The target is a phage tail assembly chaperone protein from Sphingomonadales. The site lies near its C-terminus, where an alanine-rich helix runs into a stretch of loops bearing proline and other hydrophobic residues.

Target sequence: MDHETSPILWSPGTRGFYLRGISAAIPEDARPLERDIHASLLHQQTQGATIEPCSRTGRPRARHERLSIADRRAALAAAVKNEARRRIDAVSPAWRQINDLRAPSMAATERFAAIDAIRAASAAIEKLLAGMAAANLDTFPIAEHPLWPKFQDSVA

Starting binder: SKKKEFKKLSKRAKKIIKKLIDIFKEYYIKLNIEEMFKVFKFVFKAEGGFSEKEIEELFEIFIELLKQ

Structure prediction before any mutation:
């Protein structure tokens, strides 16, 4: 399958993506877009980029705001903290933590140890981030970071 | 010994290894050998200028120093 048969379309006029066969009204200037390019643009959009047409070709490109290096580090640090919160909630939501404090047990101790490991990993990741060269910030992984502890690996 | 090999390393490599030792000890990181290598490789690849063979050799030094 080549990219010209992709169901994904881009309109430089509306600055929007459309799906052939699903979108109700597709602009006349919409043109097919490769699936891998679309996925890359969406990934960059989740990192704060704006998708805009190239002035010469009309093809979509990611534009990143020119934030200060400090602002870019702060955004990534916030993302690391949010990821830690998500992992902690998965291990022991707030209601279970309250019950565990009220009724200590071996299971409660194990859940608090897991929370502590997640917090330690989060702090370590932030320390690496603080020392990372500005050029490497754009590729800094959050959920995929190798320092996160593994508690629910279902692979045997 | 691995301490003697460490002293022969470039200043770039020494700096990164010392930083990783400090982080692992300060935050009491508990990873198995494979997980530690993934972290080590990630950091050295992000720094750039190190071959995969160099990273493996540096990792052996790092592990010995971390055990101390």
């Amino acid at each position: 399958m080549d990219h010209e048969t992709s169901p994904i379309l881009w309109s430089p006029g509306t600055r929007g993506f459309y799906l052939r066969g699903i979108s109700a009204a597709i602009p006349e200037d919409a043109r097919p877009l490769e699936r891998d390019i679309h996925a890359s643009l969406l990934h960059q959009q989740t990192q704060g980029a704006t998708i805009e047409p190239c002035s010469r070709t009309g093809r979509p490109r990611a534009r990143h705001e020119r934030l200060s290096i400090a602002d870019r580090r702060a955004a990534l640090a916030a993302a690391v903290k949010n990821e830690a919160r998500r992992r902690i909630d998965a291990v022991s939501p707030a209601w279970r933590q309250i019950n565990d404090l009220r009724a200590p047990s071996m299971a409660a101790t194990e859940r608090f140890a897991a929370i502590d490991a997640i917090r330690a990993a989060s702090a370590a990741i932030e320390k690496l981030l603080a020392g990372m060269a500005a050029a490497n910030l754009d590729t800094f992984p959050i959920a995929e970071h190798p320092l996160w502890p593994k508690f629910q690996d279902s692979v045997a | 010994s691995k301490k003697k090999e460490f002293k022969k390393l470039s200043k770039r490599a020494k700096k990164i290894i010392k930083k990783l030792i400090d982080i692992f000890k300060e935050y009491y990181i508990k990873l198995n050998i494979e997980e530690m290598f993934k972290v080590f490789k990630f950091v050295f690849k992000a720094e750039g200028g190190f071959s995969e063979k160099e990273i493996e050799e540096l990792f052996e030094i790092f592990i010995e120093l971390l055990k101390q």

Nothing here rests on binding experiments; every structure and effect is a computed prediction. The 68-residue starting binder has no reliably placed binding mode. Each mutant is built on, and compared with, the current lead, the best design so far. Residues numbered above 100 belong to the target, and all others to the binder.

## Mutant 1

What does K19→L/I23→V/A46→M do to the starting binder?

Prediction: It is expected to enhance affinity greatly, and becomes the current lead. A defined pose appears. From binder helix 2, L19 rests on target K127, L128 and G131, and V23 on A124, K127 and L128. From helix 3, M46 reaches M132 and F140. Nonpolar side chains plausibly suit this largely hydrophobic surface, though no single edit can be credited.

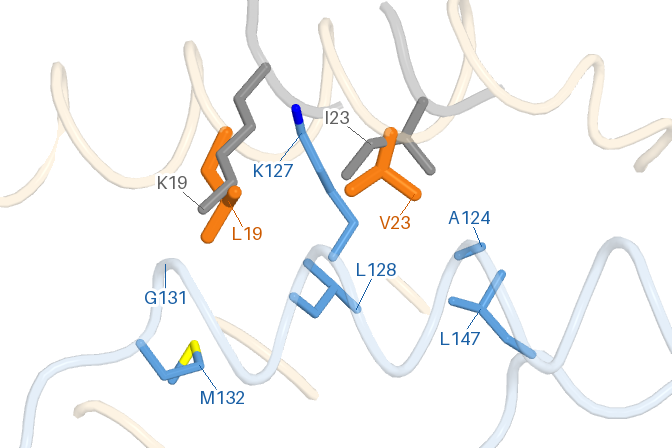
I23→V and K19→L near target A124, K127, L128 and G131, with old side chains gray, new ones orange and target residues blue. In every panel, a dashed line is a polar contact in that particular model; some don't hold up in repeat predictions, and the text doesn't count them.

## Mutant 2

How does V23→L, in helix 2, affect binding?

Prediction: Binding is predicted to weaken sharply. V23 fits against target A124, K127 and L128, but with leucine the binder has no dependable pose. Both residues are hydrophobic, so size or shape is the likely problem.

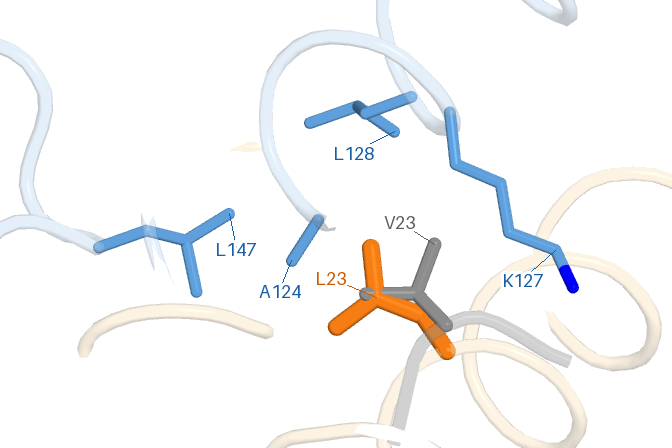
V23→L beside target A124, K127, L128 and L147.

## Mutant 3

What follows from Y27→F/L31→K, in helix 2 and the loop after it?

Prediction: The effect is positive, and both edits are kept. F27 covers target A123, A124 and K127, as tyrosine did. L31 only grazed L147, whereas K31 lies against it and hydrogen-bonds to the P146 backbone. Binder F42 also gains contact with H145. Lysine offers both a hydrocarbon stem and a polar tip, which may help, but the two edits are not separated.

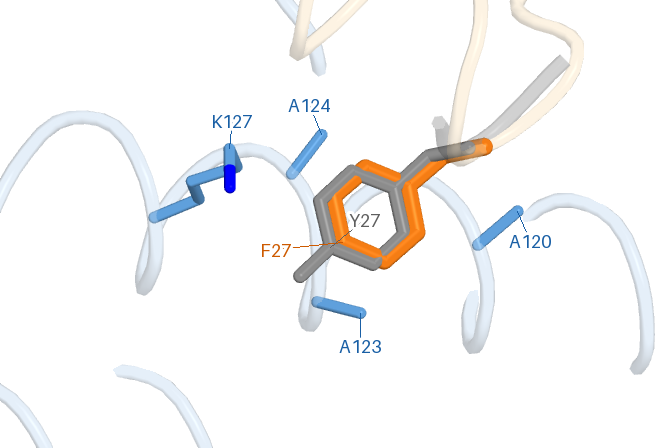
Y27→F beside target A120, A123, A124 and K127.

## Mutant 4

How does V23→Y/F27→Y/F42→N compare with the current lead?

Prediction: It comes out far behind, in a shifted pose. Y23 trades target K127 and L128 for A120, A121 and L147, while Y27 touches only A120. In helix 3, N42 keeps P146 but gives up P141 and H145. The salt bridge from binder E26 to K127 also breaks. Since even leucine fares poorly at 23, the bulky ring there is a reasonable suspect.

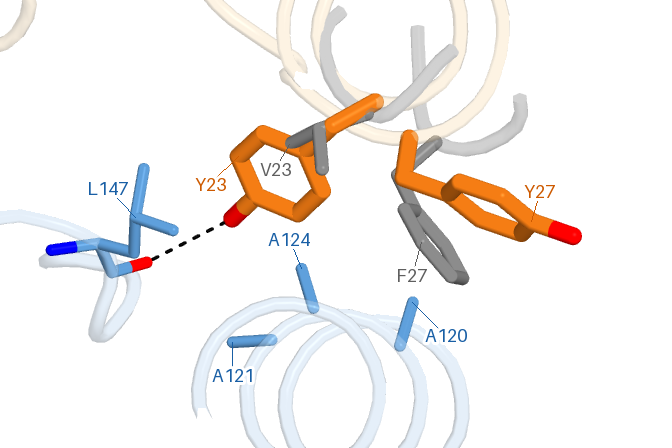
V23→Y and F27→Y near target A120, A121, A124 and L147, with the old binder laid onto the new pose.

## Mutant 5

What happens with E47→T, in helix 3?

Prediction: This edit is expected to reduce affinity substantially. E47 hydrogen-bonds to target N136, whereas T47 merely brushes A133 and N136. Binder L19, F27 and I29 each lose a contact too. Threonine may be too short to hold this edge of the site.

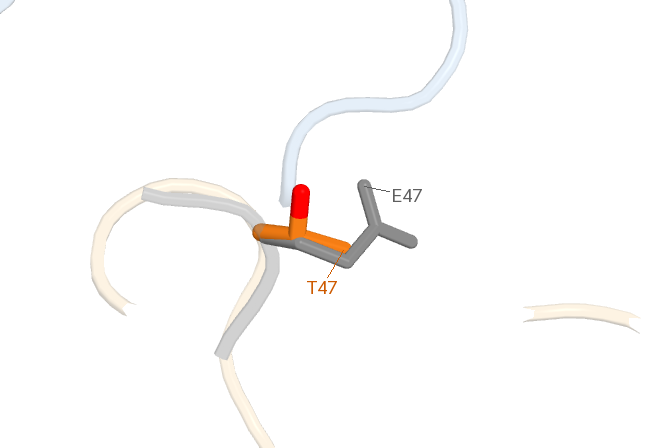
E47→T, with the old binder laid onto the new pose and no target residue close enough to draw.

## Mutant 6

Where does V23→K/M46→S/E47→Y leave the binder?

Prediction: It falls far behind, with no trustworthy pose. The edits put a charge against the target helix, shorten the side chain that reaches M132 and F140, and replace the hydrogen-bond partner of N136. Any of these could be responsible.

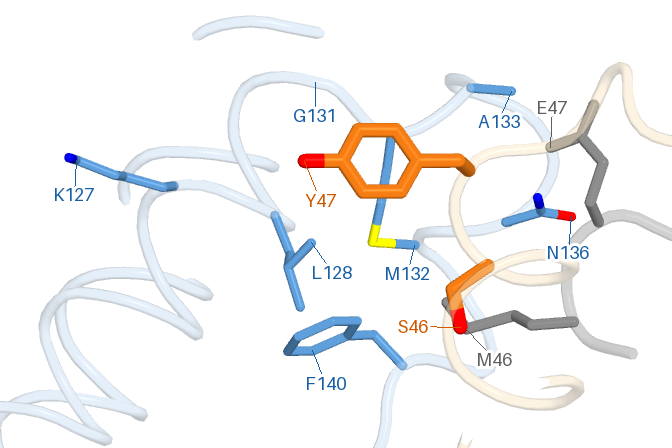
M46→S and E47→Y near target M132, A133, N136 and F140.

## Mutant 7

What is the effect of F27→L/E47→M?

Prediction: The effect is strongly negative, and the pose moves. L27 leaves target A123, A124 and K127 for A120. M47 meets G131 and M132 but lacks the hydrogen bond to N136, and binder K31 lets go of P146 and L147. The new nonpolar contacts apparently cannot replace what is lost.

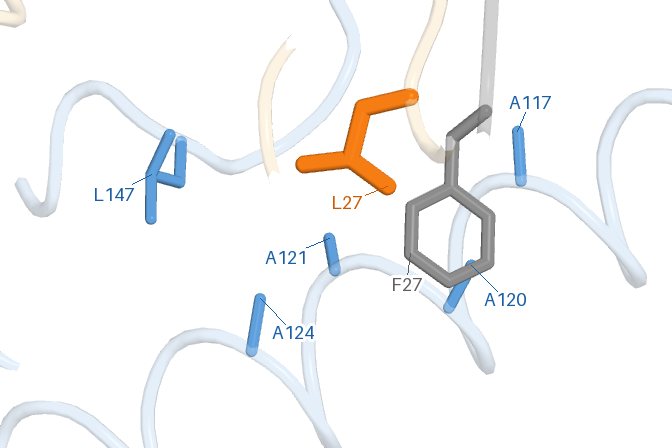
F27→L near target A120, A121 and A124, with the old binder laid onto the new pose.

## Mutant 8

How does the binder respond to K38→E/L58→Y, in helices 3 and 4?

Prediction: Binding is predicted to strengthen, making this the current lead. K38 had no lasting target contact, but E38 touches P146 and forms a salt bridge with K150. Binder I29 also picks up L147, while position 58 stays off the interface. Reversing the charge near a target lysine is a plausible cause, although the salt bridge does not persist in later models and Y58 may contribute.

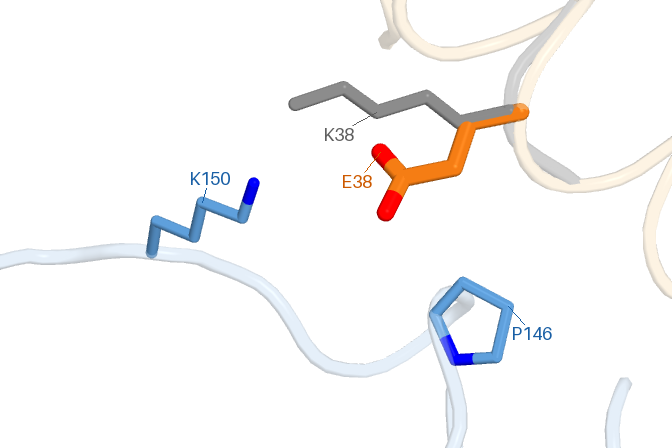
K38→E beside target P146 and K150.

## Mutant 9

What does F40→V, in helix 3, change?

Prediction: The mutant comes out ahead, and V40 is carried forward. Neither side chain holds a steady contact with the target, though binder L19 regains K127. The contacts do not really explain the gain; altered packing within the binder is one possibility.

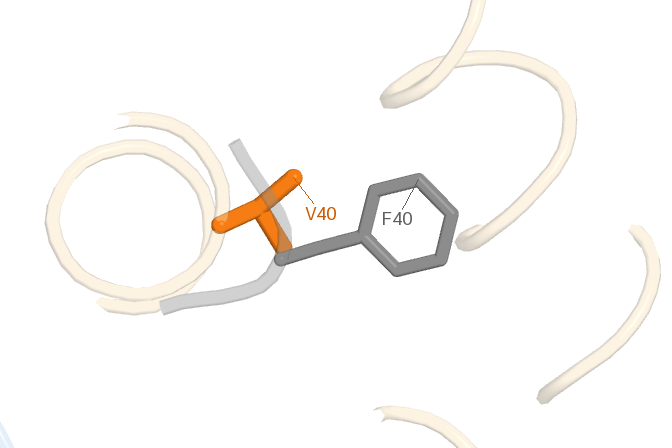
F40→V, with no target residue close enough to draw.

## Mutant 10

How does F27→S/V39→P/F42→L fare?

Prediction: It is expected to reduce affinity markedly. Of the three target residues under F27, serine keeps only A124. P39 still meets P146 and L147, and L42 still meets P141, H145 and P146, but binder K31 loses its hydrogen bond. The missing ring at 27 could be the cause, as could a proline straining helix 3.

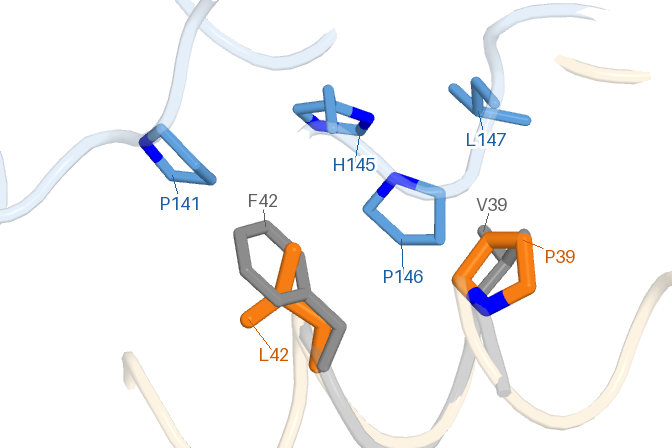
F42→L and V39→P beside target P141, H145, P146 and L147.

## Mutant 11

What comes of L19→K/L20→H/E38→D?

Prediction: The effect is heavily negative, and no clear pose remains. L19 sat on target K127, L128 and G131, while L20 and E38 only skimmed L128 and P146. Restoring the starting lysine at 19 puts like charges together near K127, a likely but unisolated cause.

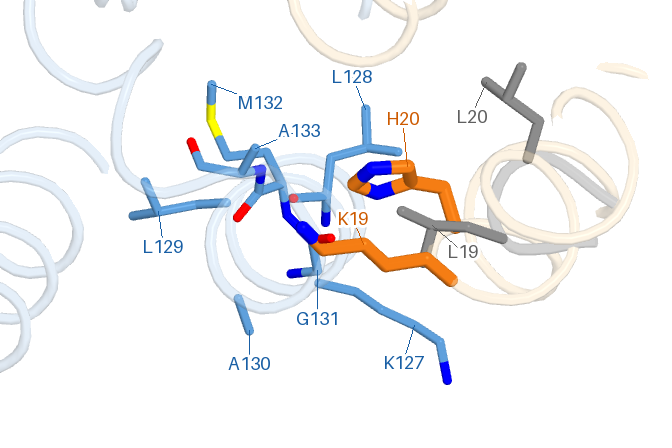
L19→K and L20→H near target K127, L128 and G131, with the mutant laid onto the earlier design's pose.

## Mutant 12

What about L20→I/F50→Y, in helix 2 and the loop after helix 3?

Prediction: Affinity is expected to stay about the same, so the current lead stands. I20 grazes target L128 just as leucine did, and neither ring at 50 engages the target. These conservative swaps leave the main contacts alone.

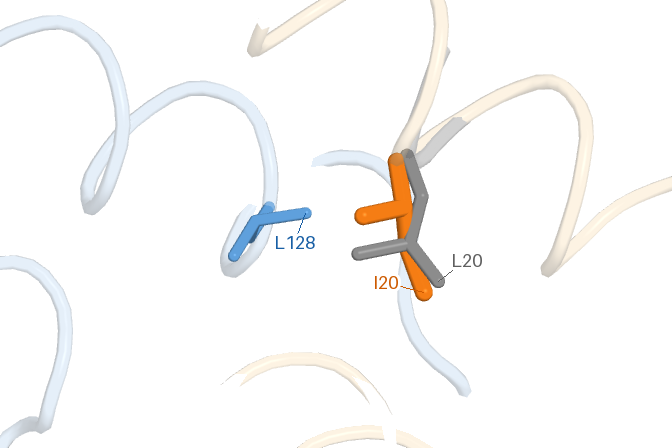
L20→I beside target L128.

## Mutant 13

How does I17→V/I63→L, in helices 2 and 4, compare?

Prediction: It comes out roughly level and is not adopted. Neither position makes steady contact with the target before or after, and both remain hydrophobic.

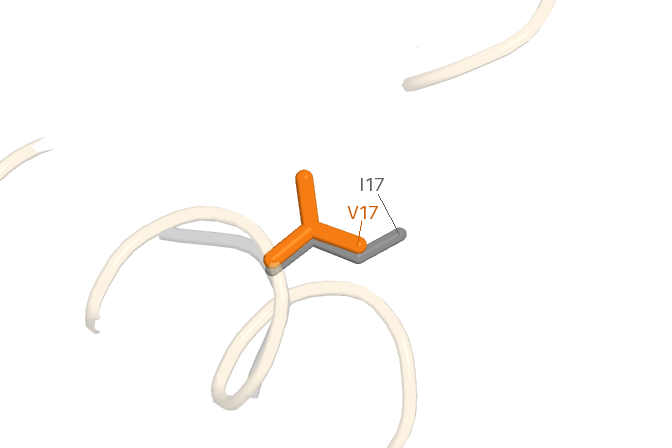
I17→V, with no target residue close enough to draw.

## Mutant 14

What does E26→A/I29→R do at helix 2 and the following loop?

Prediction: It is predicted to weaken binding. A26 cannot make the salt bridge to target K127, and R29 abandons the contacts of I29 with A124 and L147. The pose slides, pulling binder V23 off A124 and K127. Either lost interaction could account for the decline.

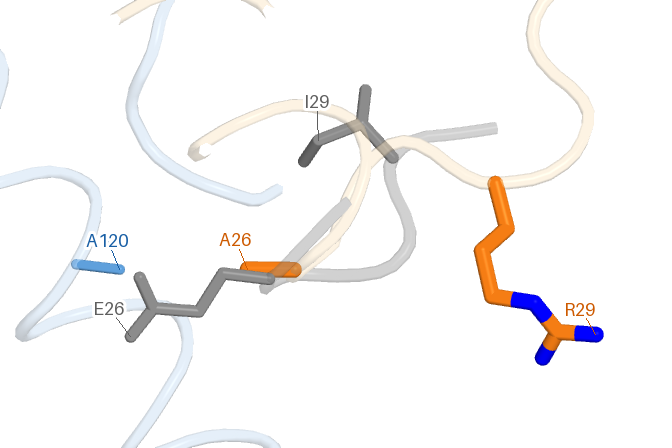
I29→R and E26→A near target A120, with the old binder laid onto the new pose.

## Mutant 15

What results from F27→V alone?

Prediction: The mutant comes out behind. V27 keeps target A123 and A124 and adds A120, but no longer reaches K127. Binder L19 also loses K127, and I29 loses L147. A broad ring probably covers the alanines and the lysine stem better than a small branched side chain does.

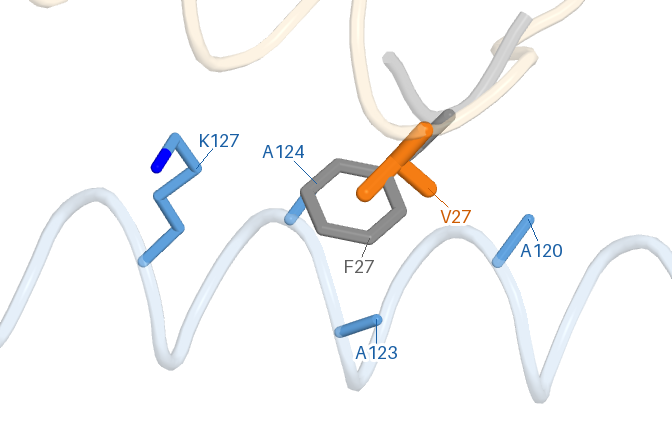
F27→V beside target A120, A123, A124 and K127.

## Mutant 16

How does L19→Y/K31→E/E38→K affect the complex?

Prediction: Binding is predicted to weaken severely, leaving no credible pose. Tyrosine may crowd the space L19 fills at target K127, L128 and G131. Glutamate cannot donate the hydrogen bond K31 gives to the P146 backbone, and K38 returns a positive charge near K150. Their separate shares are unknown.

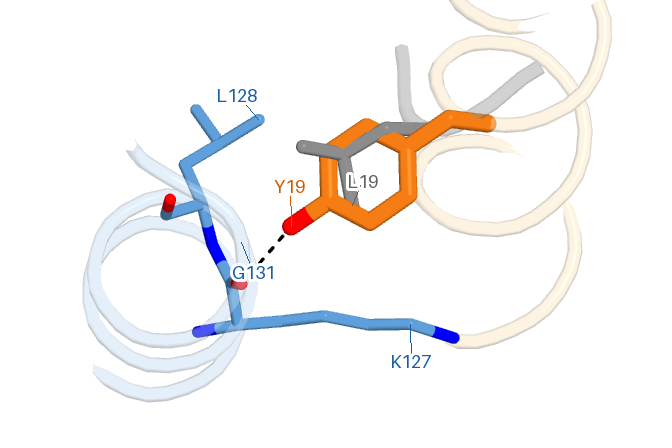
L19→Y beside target K127, L128 and G131.

## Mutant 17

What is the outcome of F37→Y/F42→S, both in helix 3?

Prediction: The effect is close to neutral, and the current lead is retained. Position 37 stays clear of the target. S42 keeps P146 but drops the contacts of F42 with P141 and H145, which suggests those are dispensable.

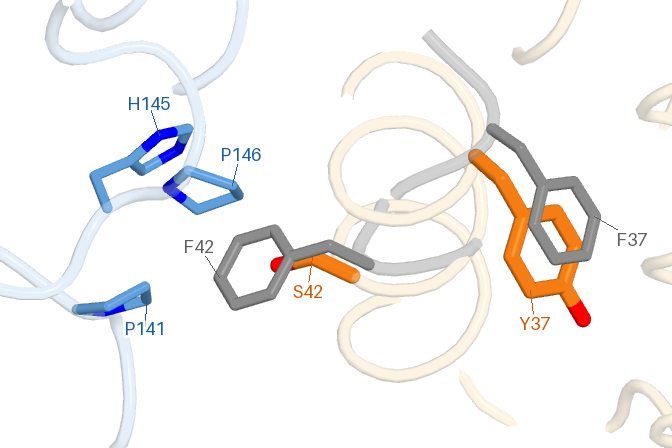
F42→S and F37→Y, with target P141, H145 and P146.

## The final design

The best design overall is mutant 9, carrying K19→L/I23→V/Y27→F/L31→K/K38→E/F40→V/A46→M/L58→Y. It comes out far ahead of the start in the prediction, with a confidently modelled interface.

Final binder: SKKKEFKKLSKRAKKIIKLLIDVFKEFYIKKNIEEMFEVVKFVFKMEGGFSEKEIEEYFEIFIELLKQ

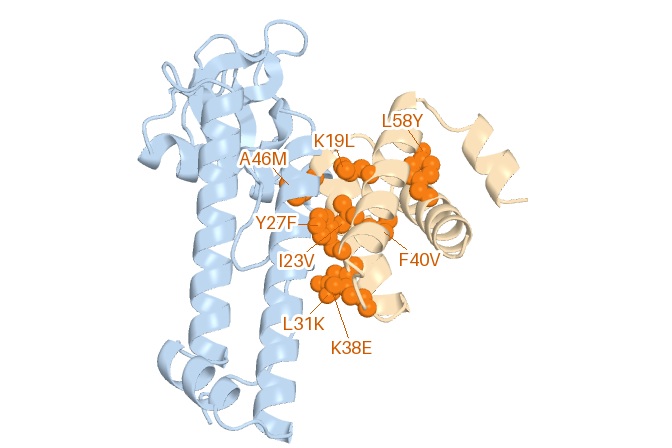
The whole final complex, with the target pale blue, the binder pale orange and side chains that differ from the start as orange spheres.

## What the target wants

Along the target helix, the predictions favor closely fitted hydrophobic side chains: leucine at binder 19, valine at 23 and an aromatic ring at 27, together covering A123, A124, K127, L128 and G131. V43 adds to this at L128, and an acidic residue at 26 pairs with K127.

At the target loops, they favor methionine at 46 against M132, F140 and P141, and glutamate at 47 beside A133 and N136. Nonpolar I29 and V39 meet L147, while lysine at 31 donates a hydrogen bond to the P146 backbone. Glutamate at 38 accompanies a predicted gain, though its contact is slight. Position 42 appears tolerant, and valine is preferred to phenylalanine at 40 for reasons the contacts leave open.

Single edits give the clearest predicted warnings: avoid leucine at 23, valine at 27 and threonine at 47. Combined edits argue more tentatively against lysine or tyrosine at 19 and 23, proline in helix 3, glutamate at 31, and giving up E26 and I29 together.